# Designing a minibinder against aldose 1-epimerase

Target sequence: MAIRLDNGQLRLVVAPELGGCVVRFDALTAAGPLPLFRPGSETDDDPNKMGLYPLLPWSNRISDGGFDWRGRHYSLVANLAGEPLPIHGDGWQQAWQVEHQGQTELRLGLCSSWQPPFDYRAVLMYRLEEGSLTVELMLTHLGDIPAPYGLGLHPWFPRSADVRLEAPVDGVWEVDAEQLPTRWRRMEADDSWNFAVAASLPAGRIDNLFTGWNGQALLSWPERGIALDVTTLPNLSRYLLFSPGENADFFCFEPVSHDVDAHHFPDPTAQGLVELQRGQSLRQQWRFWLSEATR

Starting binder: MTKEERERIREDLERLGGPDDTRQYLKRILKRLQKALAALESGDGEEGDEEDKAKIRQAIKDTKADLEVLAAAEKQ

Modelled complex:
Amino acid sequence: MAIRLDNGQLRLVVAPELGGCVVRFDALTAAGPLPLFRPGSETDDDPNKMGLYPLLPWSNRISDGGFDWRGRHYSLVANLAGEPLPIHGDGWQQAWQVEHQGQTELRLGLCSSWQPPFDYRAVLMYRLEEGSLTVELMLTHLGDIPAPYGLGLHPWFPRSADVRLEAPVDGVWEVDAEQLPTRWRRMEADDSWNFAVAASLPAGRIDNLFTGWNGQALLSWPERGIALDVTTLPNLSRYLLFSPGENADFFCFEPVSHDVDAHHFPDPTAQGLVELQRGQSLRQQWRFWLSEATR
Amino acid sequence: MTKEERERIREDLERLGGPDDTRQYLKRILKRLQKALAALESGDGEEGDEEDKAKIRQAIKDTKADLEVLAAAEKQ
Repeated sequence: MAIRLDNGQLRLVVAPELGGCVVRFDALTAAGPLPLFRPGSETDDDPNKMGLYPLLPWSNRISDGGFDWRGRHYSLVANLAGEPLPIHGDGWQQAWQVEHQGQTELRLGLCSSWQPPFDYRAVLMYRLEEGSLTVELMLTHLGDIPAPYGLGLHPWFPRSADVRLEAPVDGVWEVDAEQLPTRWRRMEADDSWNFAVAASLPAGRIDNLFTGWNGQALLSWPERGIALDVTTLPNLSRYLLFSPGENADFFCFEPVSHDVDAHHFPDPTAQGLVELQRGQSLRQQWRFWLSEATR
Repeated sequence: MTKEERERIREDLERLGGPDDTRQYLKRILKRLQKALAALESGDGEEGDEEDKAKIRQAIKDTKADLEVLAAAEKQ
């Protein structure tokens, strides 16, 4: 059953039973609702057709069907049809319980021990305040064995030819055919993937993790006269950009806490994973601020 | 490749967590790429995707070059 938040300026539709995902996020204008995320349908049961879903207890792929942690091996089950590697954790595929519902705030809860070493309780909060949406995840480790956690969001944005992205970075991970990191490269001033100043999305495919980000971005649609400022607290240093190509009607800008396949790096915590002891928590906040875009 | 370009490449590689960690990572990547190439080469010849094989061969070459840069830094 979908839940609607409305503060007179913004409207949010959430499906708690479907990964706690956002079905729609709209600005309420004189001309009617204006989608800020790619609009989904309440009759659909696929989170990949919605506007946003949460990423926990990790984001993106883990290679080799699992990983070693503190002297133990943990096998993971691939969880998305057509994808041979475990991806995005389980939070986006679980039913969340409604813990509190107001007109402008929604709090969802989840307990999951679906795949060891992950054994956690999480709270997902959505709040509308004036022209902003705040999304917050708080994850608490419940298991006796320490485990590595990461948090992220997977929003889907409308793609029109006029869209601009401003999200400065130090570099980007190149990937192989399985979308696993191979080589890091520094972002040069003349690179077409350099979004240090607001720029159009390139025509070709991008599906890569960018690093050295300061946790703030601007997405703008000048022909519709709107922009979204994205901020993170604490500041995240990583995002994925998934731009299928110029003929797609969407792109994804995914602010995340860790590198793809960080579990297999020699020092996973240097790659953004956080080891939690039993009872310790990890908290991340994302905000989307609606503003007017000037050409 | 100039000395400045080699030095900059080494600095970029070391941003991954220092020379020892970066070396372990690159060796893992090299092994993964070599296994993928061997799998494609064991199939029927011209029916395989030659563009994929070429991309993998280039990635292997780049990874070996990065390992050589790290090895040269170790000998200083």

All structures and outcomes here are computed predictions, not laboratory measurements.

## Trial 1: Arg8 and Gln24

With methionine in place of Arg8 (helix 1) and arginine in place of Gln24 (helix 2), the binder's predicted hold on the target is weaker. Arg8 only grazes the target's Arg186, while Gln24 rests against its Pro266, and neither replacement finds a stable partner. The binder's Tyr25 also loses its hydrogen bond to the target's Pro181 backbone. The starting design remains the running best.

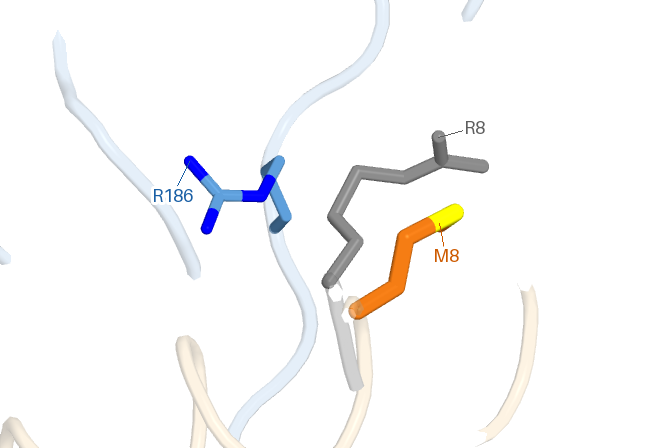
Methionine in place of Arg8 near Arg186, with the old side chain gray, the new one orange and target residues blue. Only one of the repeated predictions is pictured each time, with dashes for its possible hydrogen bonds; only those that persist from model to model count as bonds in the text.

## Trial 2: Ile29 and Arg32

Valine in place of Ile29 and alanine in place of Arg32, both in helix 2, make predicted binding far worse. No reliable pose emerges, so both are dropped. Ile29 normally touches the target's Thr182, while Arg32 forms a salt bridge with Asp176, lies against Leu180 and hydrogen-bonds to the Pro181 backbone. Alanine can replace neither that reach nor that charge, making it the likelier cause.

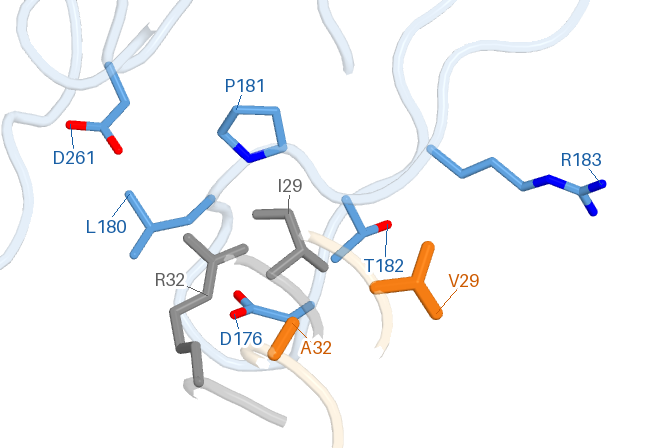
Alanine in place of Arg32 and valine in place of Ile29, overlaid on the earlier pose near the target's Asp176, Leu180 and Thr182.

## Trial 3: Glu11 and Asp12

With aspartate in place of Glu11 and phenylalanine in place of Asp12, both in helix 1, the modelled interaction is strengthened. Asp12's contact with the target's Trp184 and salt bridge to Arg186 pass to position 11, previously idle. Phe12 meanwhile settles against the target's Trp173 and Arg183. The pair probably works by adding an aromatic contact without sacrificing the charge pairing, and both swaps enter the running best.

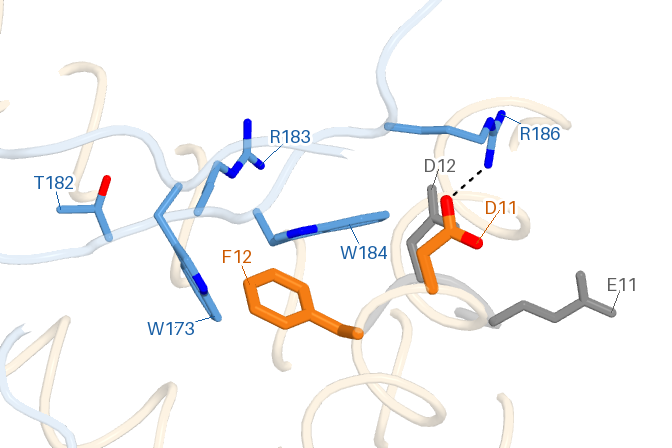
Phenylalanine in place of Asp12 and aspartate in place of Glu11 near the target's Trp173, Arg183, Trp184 and Arg186, with the old binder overlaid on the new pose.

## Trial 4: Glu7 and Asp21

Given valine in place of Glu7 (helix 1) and proline in place of Asp21 (helix 2), the binder keeps about the same predicted affinity. Valine gives up a salt bridge to the target's Arg186. Proline still touches the target's Pro266 and removes a negative charge near Asp267. These effects may cancel, or both may be minor. Neither swap is kept.

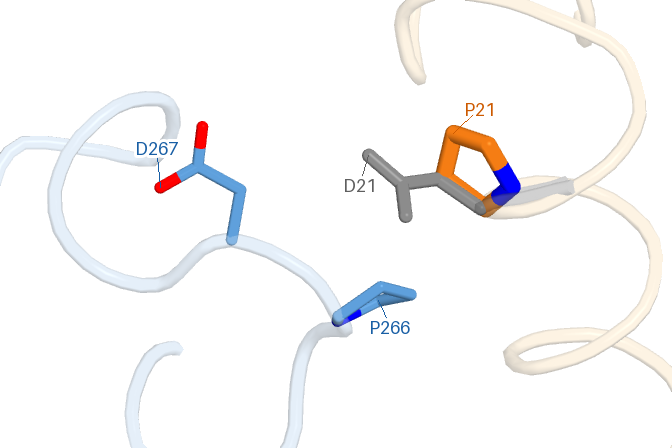
Proline in place of Asp21, beside the target's Pro266 and Asp267.

## Trial 5: Arg8 and Tyr25

With histidine in place of Arg8 and glutamine in place of Tyr25 (helix 2), the computed hold is far weaker. The variant has no dependable pose and is discarded. In the running best, Arg8 leans on the target's like-charged Arg183, whereas Tyr25 nestles among Trp173, Thr182, Phe265 and Pro266 and hydrogen-bonds to the backbone of Pro181 and Thr182. Losing a ring from that largely hydrophobic patch is the more plausible explanation.

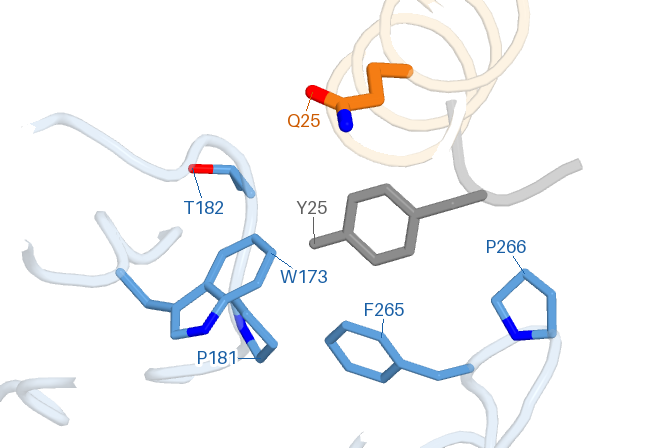
Glutamine in place of Tyr25, overlaid on the earlier pose near the target's Trp173, Phe265 and Pro266.

## Trial 6: Gln24 and Arg32

For leucine in place of Gln24 and glutamate in place of Arg32, the predicted verdict is much worse. Again no credible pose appears, and the running best stands. Leucine could reasonably mimic Gln24's contact with the target's Pro266, but glutamate would put a negative charge where arginine pairs with the target's Asp176. Alongside trial 2, this suggests Arg32 is an anchor.

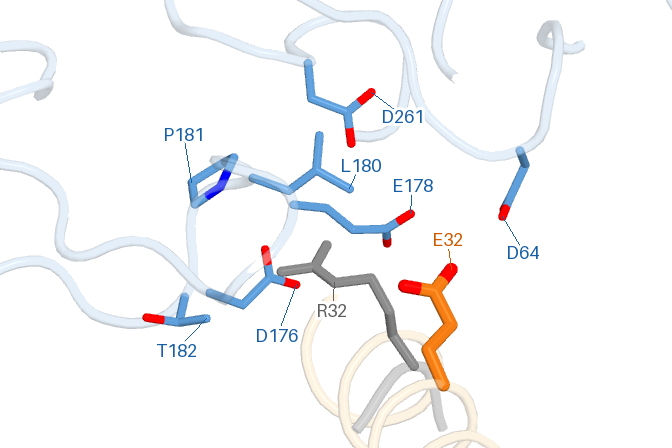
Glutamate in place of Arg32, overlaid on the earlier pose near the target's Asp176, Leu180 and Pro181.

## Trial 7: Ala36 and Asp52

Phenylalanine in place of Ala36 (helix 2) and lysine in place of Asp52 (helix 3) strengthen the predicted interaction. Neither original residue has a lasting contact. Now Phe36 lies against the target's Ala177 and Glu178, Lys52 reaches Ala177, and the binder's Leu33 meets Asp176. Longer side chains apparently extend the interface over this acidic loop, which may also prefer lysine's charge. Both join the running best.

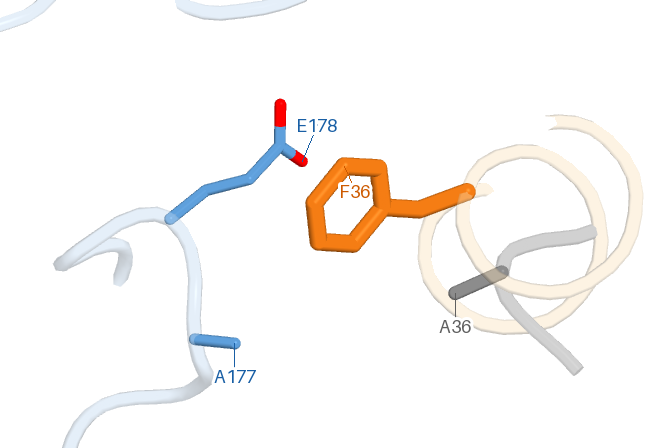
Phenylalanine in place of Ala36, beside the target's Ala177 and Glu178.

## Trial 8: Phe12, Gln24, Leu33 and Asp62

With leucine in place of both Phe12 and Gln24, arginine in place of Leu33 (helix 2) and glutamate in place of Asp62 (helix 3), the binder loses predicted affinity. Leu12 keeps the target's Trp173 but misses Arg183, Leu24 still touches Pro266, and position 33 shifts from Asp176 to Thr182. Glu62 retains the salt bridge to the target's Arg183 but not the backbone hydrogen bond. The binder's Phe36 and Lys52 also slip off Glu178 and Ala177, respectively. Small losses may add up here, and nothing is kept.

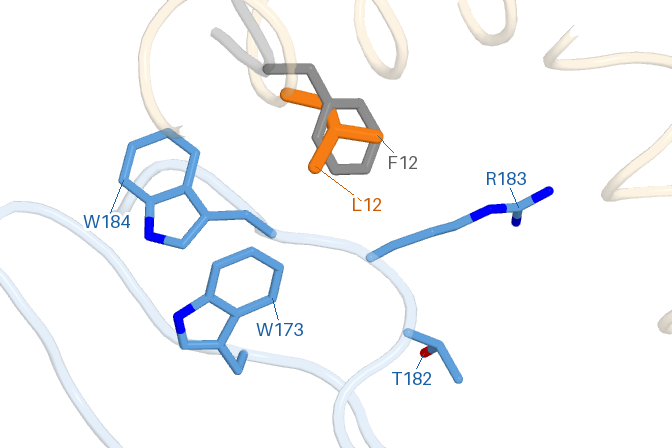
Leucine in place of Phe12, near the target's Trp173, Arg183 and Trp184.

## Trial 9: Leu13, Arg15, Tyr25 and Ile29

This trial puts alanine in place of Leu13 and tyrosine in place of Arg15 in helix 1, plus phenylalanine in place of Tyr25 and threonine in place of Ile29. The modelled hold is stronger.

Tyr15 gives up arginine's salt bridge to the target's Asp170, but keeps Trp184, adds Trp173, Thr211 and Asp259, and hydrogen-bonds to that aspartate. Phe25 stays in its hydrophobic patch without tyrosine's backbone hydrogen bonds, suggesting the ring matters more than the hydroxyl. Thr29 still touches the target's Thr182, and position 13 makes no lasting contact either way. Tyr15's broader fit is a plausible source of the gain, though it is not tested alone. All four enter the running best.

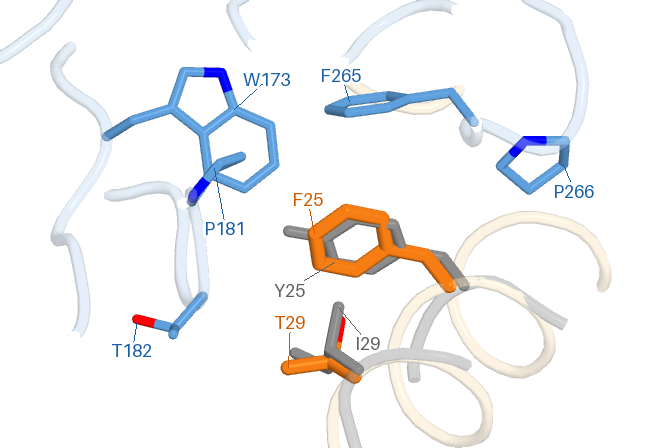
Phenylalanine in place of Tyr25 and threonine in place of Ile29, near the target's Trp173, Thr182, Phe265 and Pro266.

## Trial 10: Arg8 and Asp21

With methionine in place of Arg8 and lysine in place of Asp21, predicted binding is roughly steady. Met8 touches the target's Arg183 without arginine's repulsion, and Lys21 turns a like-charge encounter with Asp267 into a salt bridge. However, the binder's Asp62 loses its salt bridge to Arg183, perhaps offsetting those gains. The running best is unchanged.

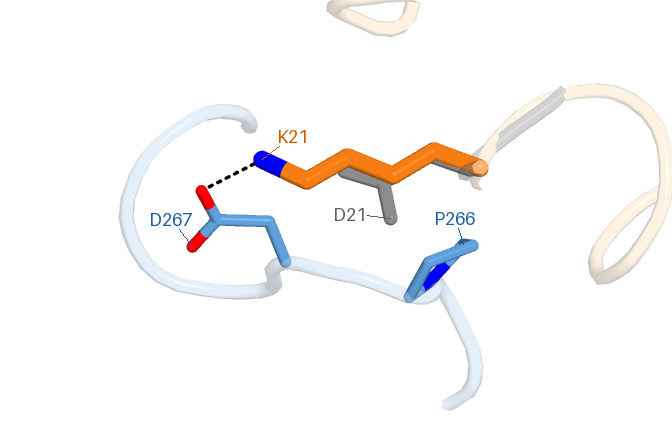
Lysine in place of Asp21, beside the target's Pro266 and Asp267.

## Trial 11: Leu16 and Phe36

Histidine in place of Leu16 (helix 1) and glutamine in place of Phe36 weaken the computed interaction. His16 touches the target's Trp173 and Phe265 just as leucine does, and Gln36 stays against Glu178 while adding hydrogen bonds to it and Asp176. The contacts alone don't explain the decline, though polar groups may pay more to shed water than they recover. Both swaps are dropped.

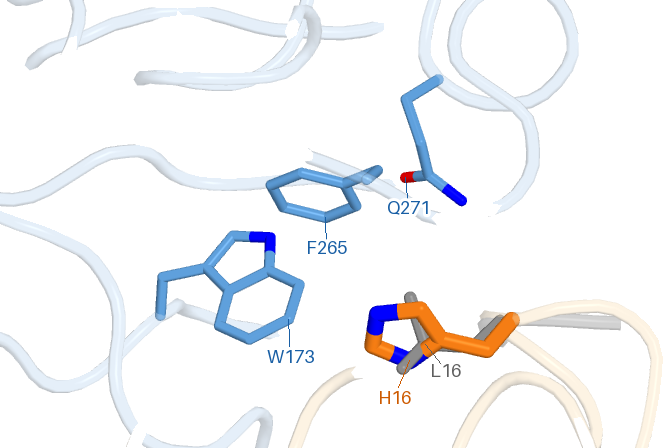
Histidine in place of Leu16, near the target's Trp173 and Phe265.

## Trial 12: Gln24 and Lys35

With arginine in place of both Gln24 and Lys35 (helix 2), the binder essentially keeps its predicted affinity. Unlike in trial 1, Arg24 maintains the contact with the target's Pro266. Arg35 forms a salt bridge to the target's Asp64 that lysine lacks, but water may blunt its value. Neither is carried forward.

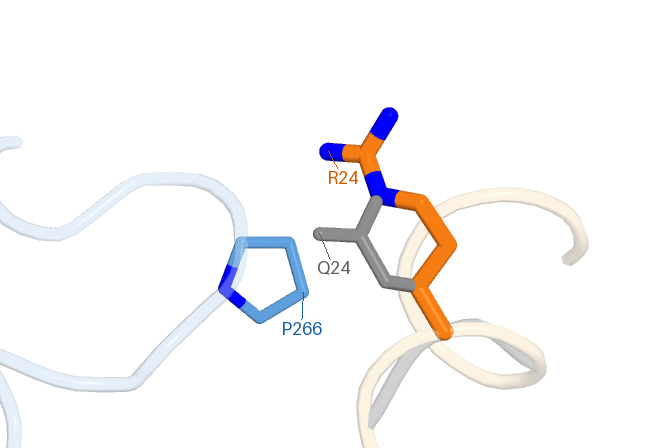
Arginine in place of Gln24, beside the target's Pro266.

## Trial 13: Phe12, Tyr15, Thr29 and Asp62

With tyrosine in place of Phe12, arginine in place of Tyr15, isoleucine in place of Thr29 and asparagine in place of Asp62, the predicted hold is far weaker. Tyr12 hydrogen-bonds to the target's Trp184 backbone but leaves Trp173, as does the binder's Leu16. Arg15 regains the target's Asp170 and hydrogen-bonds to Thr211 and Gln271, but loses Asp259. Ile29 still touches Thr182, while neutral Asn62 forfeits the Arg183 salt bridge. Poorer coverage of Trp173 and the lost charge pairing probably both contribute. The running best stands.

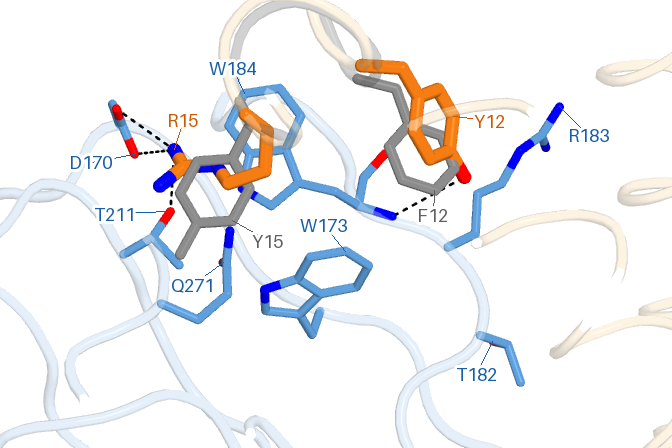
Arginine in place of Tyr15 and tyrosine in place of Phe12, near the target's Asp170, Trp173, Trp184 and Thr211.

## Trial 14: Glu7 and Asp21

Lysine in place of both Glu7 and Asp21 leaves predicted binding about the same. Glu7 has no lasting partner in the running best, while Lys7 pairs with the target's Glu188 but sits near the positive Arg186. Lys21 again bridges to the target's Asp267 with no net benefit, suggesting that this charge pairing matters little. Neither swap is kept.

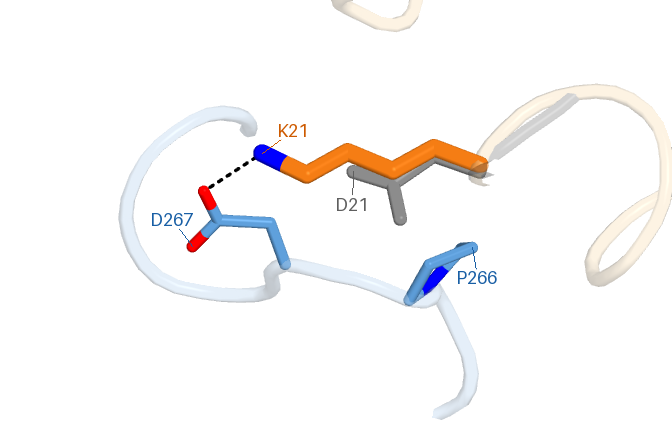
Lysine in place of Asp21, next to the target's Pro266 and Asp267.

## What this target wants

The overall best design comes from trial 9 and also carries the swaps of trials 3 and 7. It is predicted to bind far better than the start, with a confidently modelled interface.

Final binder: MTKEERERIRDFAEYLGGPDDTRQFLKRTLKRLQKFLAALESGDGEEGDEEKKAKIRQAIKDTKADLEVLAAAEKQ

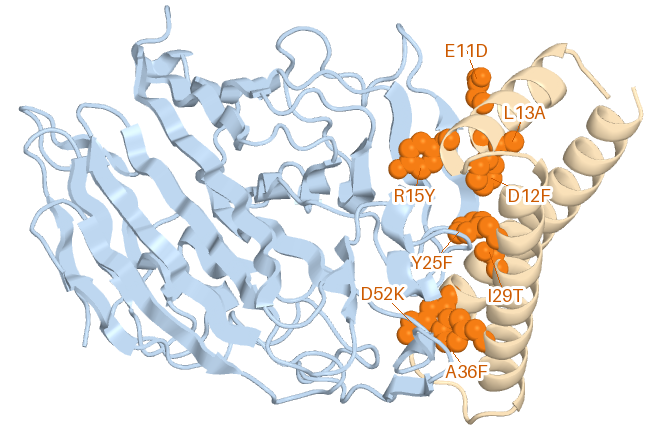
The final complex, with the target pale blue, the binder pale orange and side chains that differ from the start as orange spheres.

The predictions favor a hydrophobic, largely aromatic cluster around the target's Trp173, Trp184 and Phe265, supplied by the binder's Phe12, Tyr15, Leu16 and Phe25. They also favor covering the target's Ala177 and Glu178 with long or bulky side chains such as Lys52 and Phe36.

Around that cluster, the favored designs match charges. The binder's Arg32 pairs with the target's Asp176, and the never-varied Arg28 with Asp64 and Asp261. The binder's Asp11 meets Arg186, while Asp62 and Asp66 meet Arg183.

Since every swap comes with others, individual effects remain inferences. Still, the predictions argue against removing Arg32 or the ring at position 25, making positions 12, 16 or 36 more polar, and neutralizing Asp62. Extra salt bridges from positions 7, 21 and 35 bring no clear predicted gain.